# Mutating an antibody Fv against a helix-turn-helix protein

The target is a bacterial helix-turn-helix domain-containing protein.

Target sequence: MNAEPWVTAIDVARHLGVVKDTVYRWRERKGLPAHKIGRLWKFQLSAVDEWVRAGGADDDAENGSEQK

Starting Fv, numbered sequentially along each chain: VH: EVQLLESGGGLVQPGGSLRLSCAASGFTFSDHYMSWVRQAPGKGLEWVSSISANGVITYYADSVKGRFTISRDNSKNTLYLQMNSLRAEDTAVYYCAREALSERYGQTGMDVWGQGTTVTVSS VL: QAVLTQPASLSASPGASASLTCTLRSGISKRKHHIYWYQQKPGSPPQYLLRYKSDSNKQQGSGVPSRFSGSKDASANAGILLISGLQSEDEADYYCMILHSGNLVFGGGTKLTVL

A model of the two together, with the target as the first chain:
């Protein structure tokens, strides 16, 4: 049975074309899918892609309308 | 001095196989994503494949999926491309390229390139 | 339908400026992408020039003269490489590139002639 590997924030940053700090901010504030393995946050690129396709990365999204 | 040196190119018949190598020196190889980019005679650049720093994540152009396998041996500072089921359209110069490190902006710019190794698939 | 489109050729005079365009396919927003630029002279591998996403998010390649700069077209879905003060040594092929869903994608390239 093939399991998708868990990857790091820098791998997600490369995949999406953003900086590592943006990945951490998106996990914290925008619900970027992650799982805590030990003391580190890890990701699966398939879940990241689904989240992006659903509009989760949109900075102009409605969840930002109350703040600058 | 940062250097990338490709090898393993040559003449091969359609359906054949070749394995390209890229020897890296002058930098911490295991910190960088690495890529293969090819250029057919008289044509533009075509990205072929990339591999993450620890080798866990691989990416392939649709044109080579299922036929080419990228790999790396960080203990030998070497990048590989196994090319199977070769076709005439795979004829090109194959470049090894290092993706730049950026703590702020991610890794995607290919800032160091090798001189290339030529693959000719003759029919 | 190509992901990135570049004009095949462009000519400009020494000392003038050249604007090389890189148009993204409809449905791919230039706003969200870093646009990478490479120069290639005959018989040589490509060389990295610069990356541009916005004025606050750009990077010049090591040793690349400041007369090379990136921008984005306000009215089109396109990135721009501007080369000012053209020199004969700038005659080369120029490629744009983006990261799109983990894949690196090059444009078809523009041959710049300086005459």
């Amino acid at each position: 049975m093939n399991a998708e590997p868990w990857v790091t924030a820098i791998d997600v940053a490369r995949h999406l074309g953003v900086v590592k700090d943006t990945v951490y901010r998106w996990r914290e504030r925008k619900g970027l899918p992650a799982h805590k393995i030990g003391r580190l946050w890890k990701f699966q690129l398939s879940a990241v892609d689904e989240w992006v396709r659903a509009g989760g990365a949109d900075d102009d999204a409605e969840n930002g309308s109350e703040q600058k | 001095e940062v250097q990338l040196l490709e090898s393993g190119g040559g003449l091969v018949q359609p359906g054949g196989s070749l394995r390209l190598s890229c020897a890296a020196s002058g930098f911490t190889f295991s910190d960088h994503y690495m890529s293969w980019v090819r250029q057919a005679p008289g044509k533009g650049l075509e990205w072929v494949s990339s591999i993450s720093a620890n080798g866990v994540i691989t990416y392939y152009a649709d044109s080579v999926k299922g036929r080419f396998t990228i790999s790396r041996d960080n203990s030998k500072n070497t990048l590989y491309l196994q090319m199977n089921s070769l076709r005439a359209e795979d004829t090109a110069v194959y470049y090894c390229a290092r993706e730049a490190l950026s703590e702020r902006y991610g890794q995607t710019g290919m800032d160091v390139w090798g001189q290339g190794t030529t693959v000719t698939v003759s029919s | 339908q190509a992901v990135l489109t570049q004009p095949a050729s462009l000519s400009a005079s020494p000392g003038a400026s050249a604007s090389l365009t890189c148009t993204l396919r409809s449905g791919i927003s230039k706003r969200k992408h870093h646009i990478y630029w490479y120069q290639q002279k005959p018989g040589s591998p490509p060389q990295y020039l610069l990356r541009y996403k916005s004025d606050s998010n750009k990077q010049q390649g090591s040793g690349v003269p400041s007369r090379f700069s990136g921008s984005k077209d306000a009215s089109a879905n396109a990135g721009i490489l501007l080369i000012s003060g053209l020199q004969s040594e700038d005659e080369a092929d120029y490629y744009c590139m983006i990261l799109h869903s983990g894949n690196l994608v090059f444009g078809g390239g523009t041959k710049l002639t300086v005459l």

All structures and all gains or losses in binding are computed predictions, and none has been checked by experiment.

## Round 1

The mutation is heavy-chain Y59M in CDR-H2, where the tyrosine hydrogen-bonds to target H15. The variant is predicted to bind far more weakly. It has no reliable pose to inspect, but methionine lacks both the ring and the hydroxyl, which may explain the loss. The starting design remains the parent.

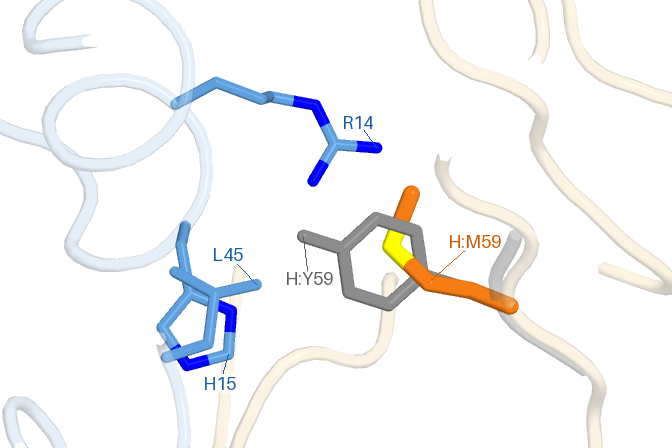
Heavy-chain Y59M overlaid on the parent's pose, with the old side chain gray, the new one orange, and target R14, H15 and L45 blue. In every panel, a dashed line is a polar contact in that particular model; some don't hold up in repeat predictions, and the text doesn't count them.

## Round 2

Heavy-chain E99Y and Y105M both alter CDR-H3. E99 forms a salt bridge with target R14, while Y105 rests against target V19. The modelled interaction gets much weaker, and the Fv cannot be placed with confidence. Removing the charge that pairs with R14 is a plausible cause, though either mutation could contribute.

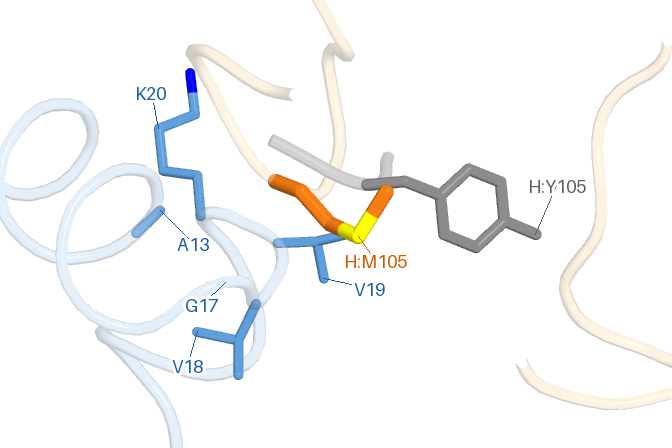
Heavy-chain Y105M overlaid on the parent's pose, near target V18, V19 and K20.

## Round 3

Heavy-chain I57L is paired with heavy-chain R104G. I57, in CDR-H2, nestles against target V7, D11 and L45, while R104, in CDR-H3, only grazes target V19. The pair comes out behind in the prediction, with no dependable pose. Leucine is hydrophobic too but branches differently and may fit less well, while glycine could loosen CDR-H3.

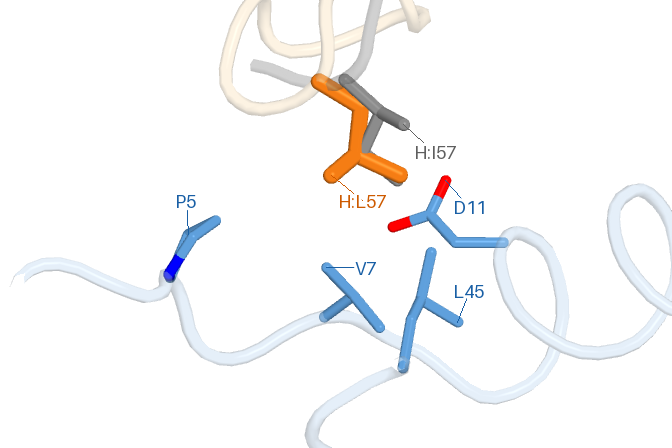
Heavy-chain I57L beside target P5, V7, D11 and L45.

## Round 4

Heavy-chain S50A changes a CDR-H2 serine that brushes target R14, and heavy-chain E99G replaces that arginine's salt-bridge partner. By the model, this variant is far less likely to bind. Its contacts are uncertain, but this further setback without E99 suggests that the carboxylate matters, although E99 is never mutated alone.

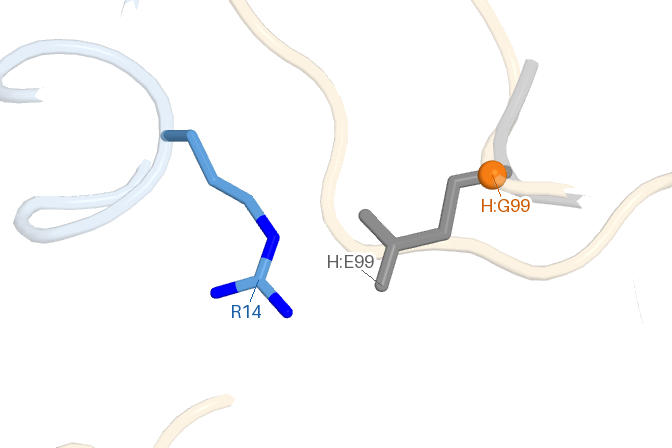
Heavy-chain E99G overlaid on the parent's pose, with target R14.

## Round 5

Heavy-chain I57T alters the residue lying against target V7, D11 and L45, and heavy-chain T108V alters a CDR-H3 contact with target R14. Predicted binding is much worse, and no trustworthy pose emerges. Threonine may be too small and polar for the surface around V7 and L45, but its effect cannot be separated from that of T108V.

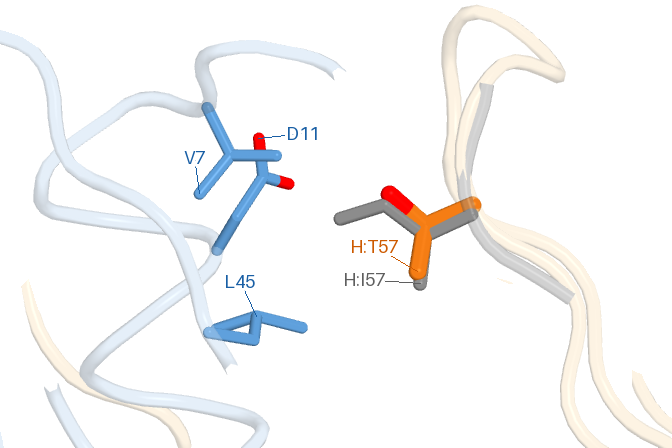
Heavy-chain I57T overlaid on the parent's pose, near target V7, D11 and L45.

## Round 6

Light-chain H34F changes a CDR-L1 histidine that just reaches target G17. The variant is predicted to bind more tightly and becomes the parent. F34 now sits against target V19, and heavy-chain Q107 takes over from T108 in touching target R14. The nonpolar phenyl ring probably suits the valine better than a polar imidazole does.

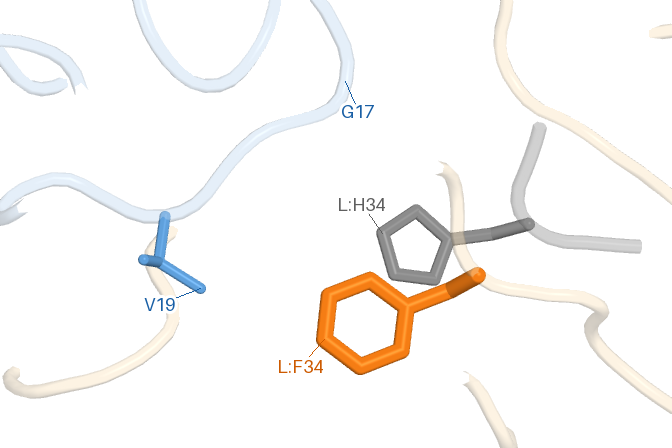
Light-chain H34F with target G17 and V19.

## Round 7

Heavy-chain Y59R and Y105L replace two tyrosines. Y59 both leans on and hydrogen-bonds to target H15, and Y105 contacts target V19. The variant falls far behind its parent in the prediction and has no reliable pose. Arginine would put a positive charge near target R14, which may be unfavorable, and both positions lose an aromatic ring.

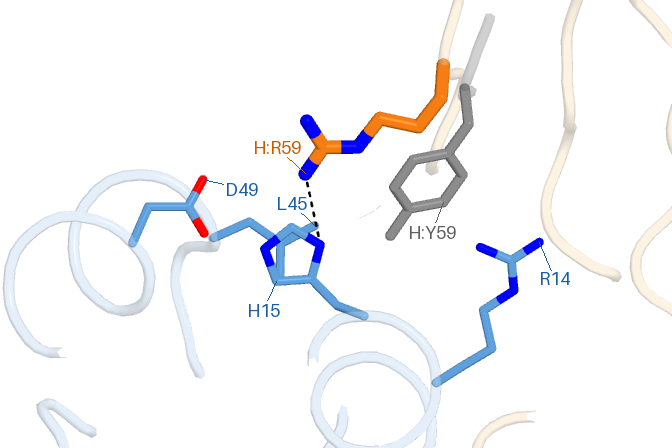
Heavy-chain Y59R near target R14, H15, L45 and D49.

## Round 8

Heavy-chain Y59S changes only the tyrosine that engages target H15. The modelled interaction becomes far weaker. S59 makes no lasting contact, the hydrogen bonds from heavy-chain S50 and light-chain G102 to target R14 disappear, and light-chain F34 leaves target V19. Serine keeps a hydroxyl, so the ring's reach and bulk seem important, perhaps for supporting neighboring contacts too.

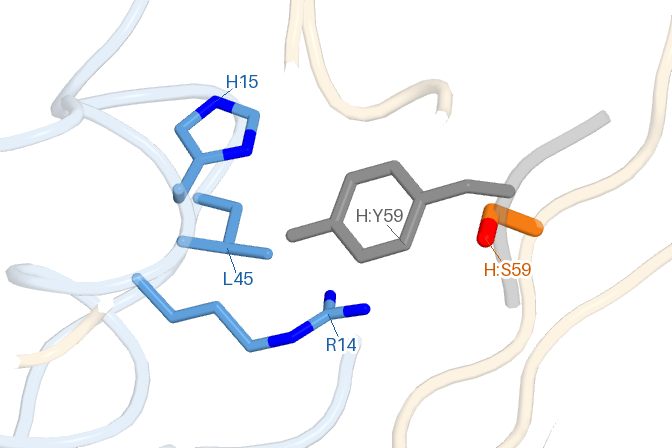
Heavy-chain Y59S with target R14, H15 and L45.

## Round 9

Light-chain N57R lies in CDR-L2, where the asparagine skims target V19. This variant is predicted to bind worse. The arginine finds no stable partner, and heavy-chain Q107 loses its contact with target R14. A long, charged side chain may disturb the fit here while offering nothing in return.

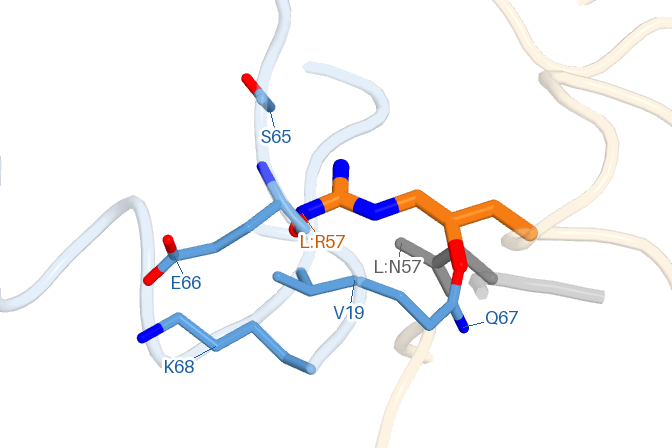
Light-chain N57R near target V19, E66, Q67 and K68.

## Round 10

Heavy-chain R104N comes with light-chain L99N. R104 lightly touches target V19 and K20, while L99, in CDR-L3, lies against target R14 and G17. The pair comes out ahead in the prediction, and both mutations carry forward.

Light-chain N99 keeps the G17 contact and hydrogen-bonds to the backbone of R14, whereas heavy-chain N104 has no persistent contact. The gain could come from the new hydrogen bond, from removing a positive charge near target K20, or from both.

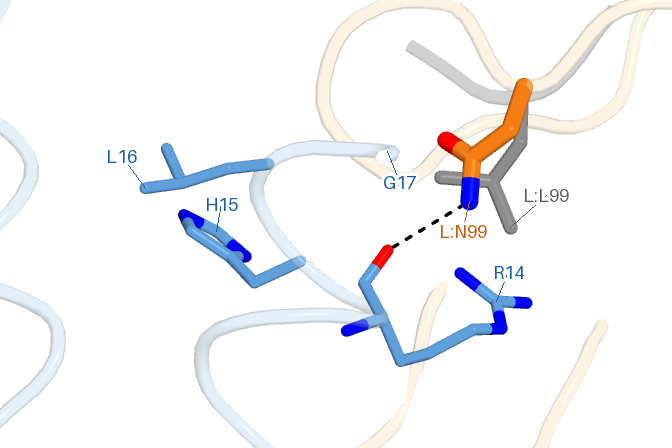
Light-chain L99N beside target R14, H15, L16 and G17.

## Round 11

Heavy-chain Y105F and light-chain L104K, in CDR-L3, change residues that in this parent only graze target V19 and R14, respectively. The variant is much less likely to bind, by the model, and its placement is uncertain. Lysine near R14 may cause charge repulsion, though the missing tyrosine hydroxyl could also matter.

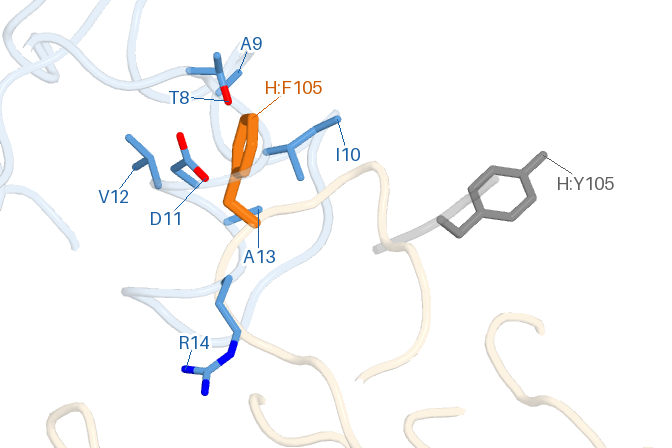
Heavy-chain Y105F overlaid on the parent's pose, with target residues T8 through R14.

## Round 12

Heavy-chain G106S, in CDR-H3, is combined with light-chain S101K, in CDR-L3. G106 brushes target V18 and V19, and S101 brushes target H15. Predicted binding is essentially unchanged, so the parent stays. S106 settles against V19, while K101 still hardly meets H15. The added contact may be worth little, or the two effects may cancel.

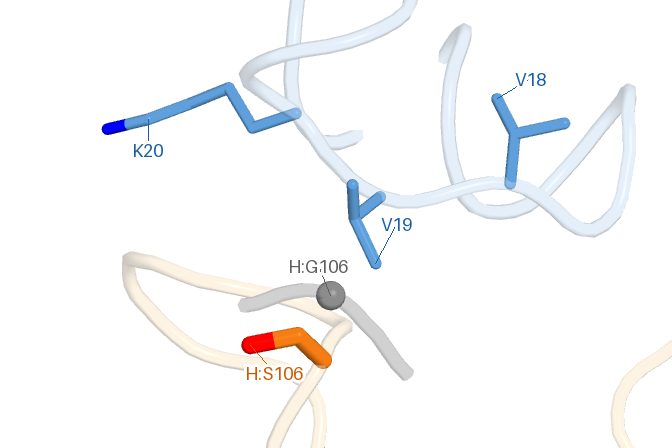
Heavy-chain G106S with target V18, V19 and K20.

## Round 13

The mutations are light-chain I28L and S101I. I28, in CDR-L1, has no consistent target contact, and S101 only just meets target H15. The modelled interaction gets stronger, making this the new parent.

I101 now presses against H15, plausibly because isoleucine offers the ring more nonpolar surface. L28 still has no steady partner, but nearby light-chain K30 gains contact with target D58 and a backbone-to-backbone hydrogen bond with target D59. Heavy-chain E103 also forms a salt bridge with target K20. Either mutation could underlie these wider shifts.

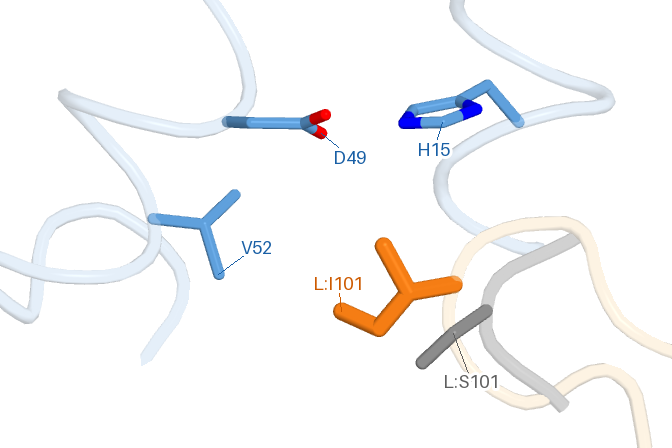
Light-chain S101I near target H15, D49 and V52.

## Round 14

Heavy-chain S50T is paired with light-chain R31K. S50 hydrogen-bonds to target R14, while R31, in CDR-L1, hydrogen-bonds to the backbone of target L16 and lies along target A57 and D59. The variant is predicted to bind more weakly.

T50 only grazes R14, and K31 holds no contact. Heavy-chain Y59 and L101 lose their packing against R14, and L101 also leaves target I10. Threonine's extra methyl may crowd the site, and lysine may be unable to reproduce the contacts of arginine's broad guanidinium group.

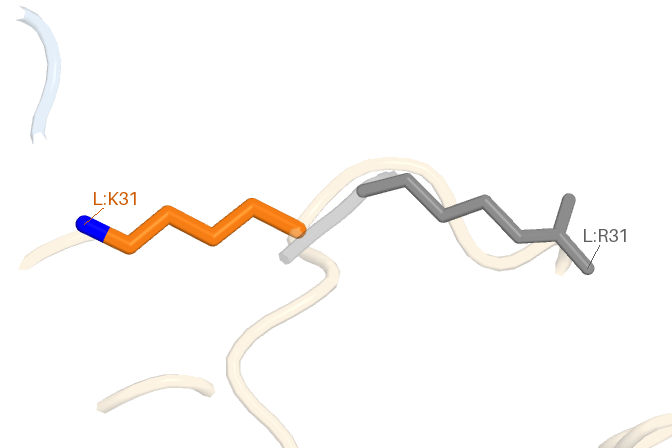
Light-chain R31K, with the parent overlaid on the variant's pose and no target residue near enough to draw.

## Round 15

Heavy-chain Y59D comes with light-chain N57Y. In this parent, Y59 lies against target R14 and H15 and hydrogen-bonds to H15, while N57 hydrogen-bonds to target E66 and touches target K68. The prediction puts the variant far behind.

Heavy-chain D59 forms a salt bridge with R14, and light-chain Y57 meets target V19. However, light-chain K53 loses its hydrogen bond to the K68 backbone, and light-chain G102 loses its bond to R14. The new charge pair apparently cannot make up for the lost contacts.

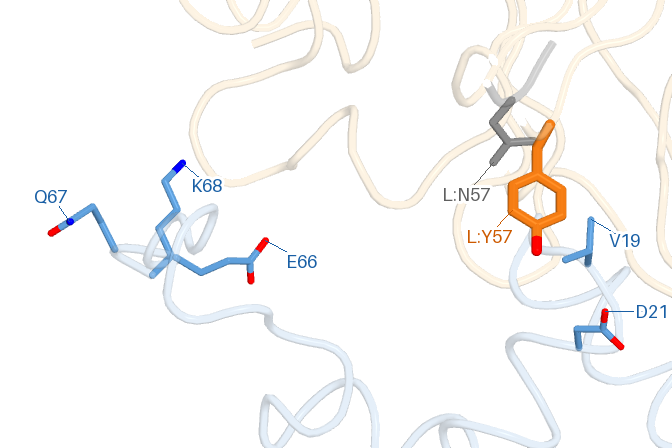
Light-chain N57Y near target V19, E66 and K68.

## Round 16

Heavy-chain Q107V changes a CDR-H3 residue that skims target R14, and light-chain F34E changes the ring now resting on target K68. The pair is predicted to bind worse, so the parent stays.

V107 still only skims R14, and E34 forms no lasting contact despite its complementary charge. Heavy-chain Y105 gains contact with target V19, but heavy-chain L101 leaves R14, and light-chain R31 and K53 lose their holds on target A57 and Q67, respectively. Together with round 6, this suggests that light-chain position 34 prefers a nonpolar ring, although Q107V may share the cost.

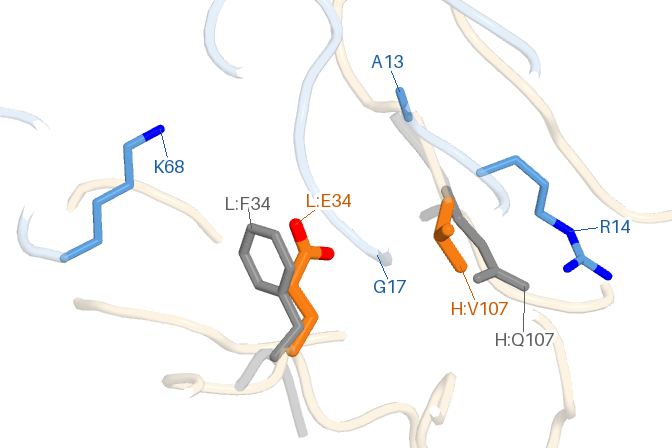
Light-chain F34E and heavy-chain Q107V with target A13, R14, G17 and K68.

## The final design

The best design is the parent from round 13, which carries heavy-chain R104N and light-chain I28L, H34F, L99N and S101I. It is predicted to bind far more tightly than the starting Fv, and its interface is modelled with confidence.

Final sequence: VH: EVQLLESGGGLVQPGGSLRLSCAASGFTFSDHYMSWVRQAPGKGLEWVSSISANGVITYYADSVKGRFTISRDNSKNTLYLQMNSLRAEDTAVYYCAREALSENYGQTGMDVWGQGTTVTVSS VL: QAVLTQPASLSASPGASASLTCTLRSGLSKRKHFIYWYQQKPGSPPQYLLRYKSDSNKQQGSGVPSRFSGSKDASANAGILLISGLQSEDEADYYCMINHIGNLVFGGGTKLTVL

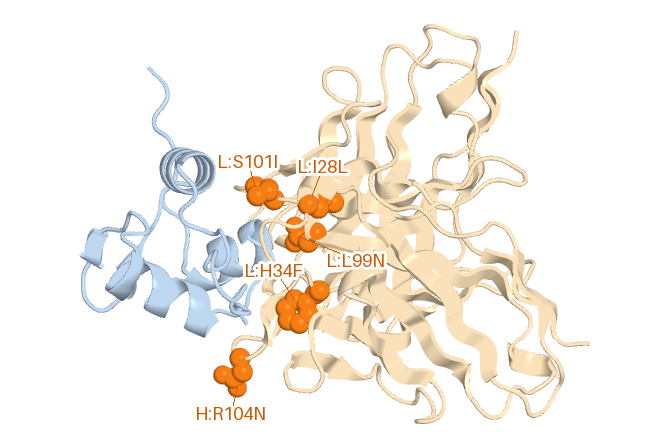
The final complex, with the target pale blue, the Fv pale orange, and the side chains that differ from the start as orange spheres.

## What this target wants from a binder

The predictions favor a binder that surrounds target R14 and H15. On the heavy chain, that means an acidic E99 and a small, hydrogen-bonding S50 for R14, with L101 packed alongside. Tyrosines supply both a ring and a hydroxyl, with Y59 bonding to target H15 and Y33 to target D11. Hydrophobic V56 and I57 cover target P5, V7 and L45.

On the light chain, the predictions favor a nonpolar ring at 34, the only gain traced to a single mutation. With less certainty, they favor an amide at 99 for the R14 backbone and a hydrophobic side chain at 101 against H15. Light-chain K30, R31 and K32 meet the target's acidic stretch around D58 and D59, while polar K53, S54 and N57 engage target E66 to K68.

The modelled results argue against replacing heavy-chain Y59 or putting arginine at light-chain 57. Paired mutations also caution against removing the charge of heavy-chain E99, adding positive charge near target R14, or assuming that similar side chains are interchangeable at heavy-chain 50 and 57 or light-chain 31.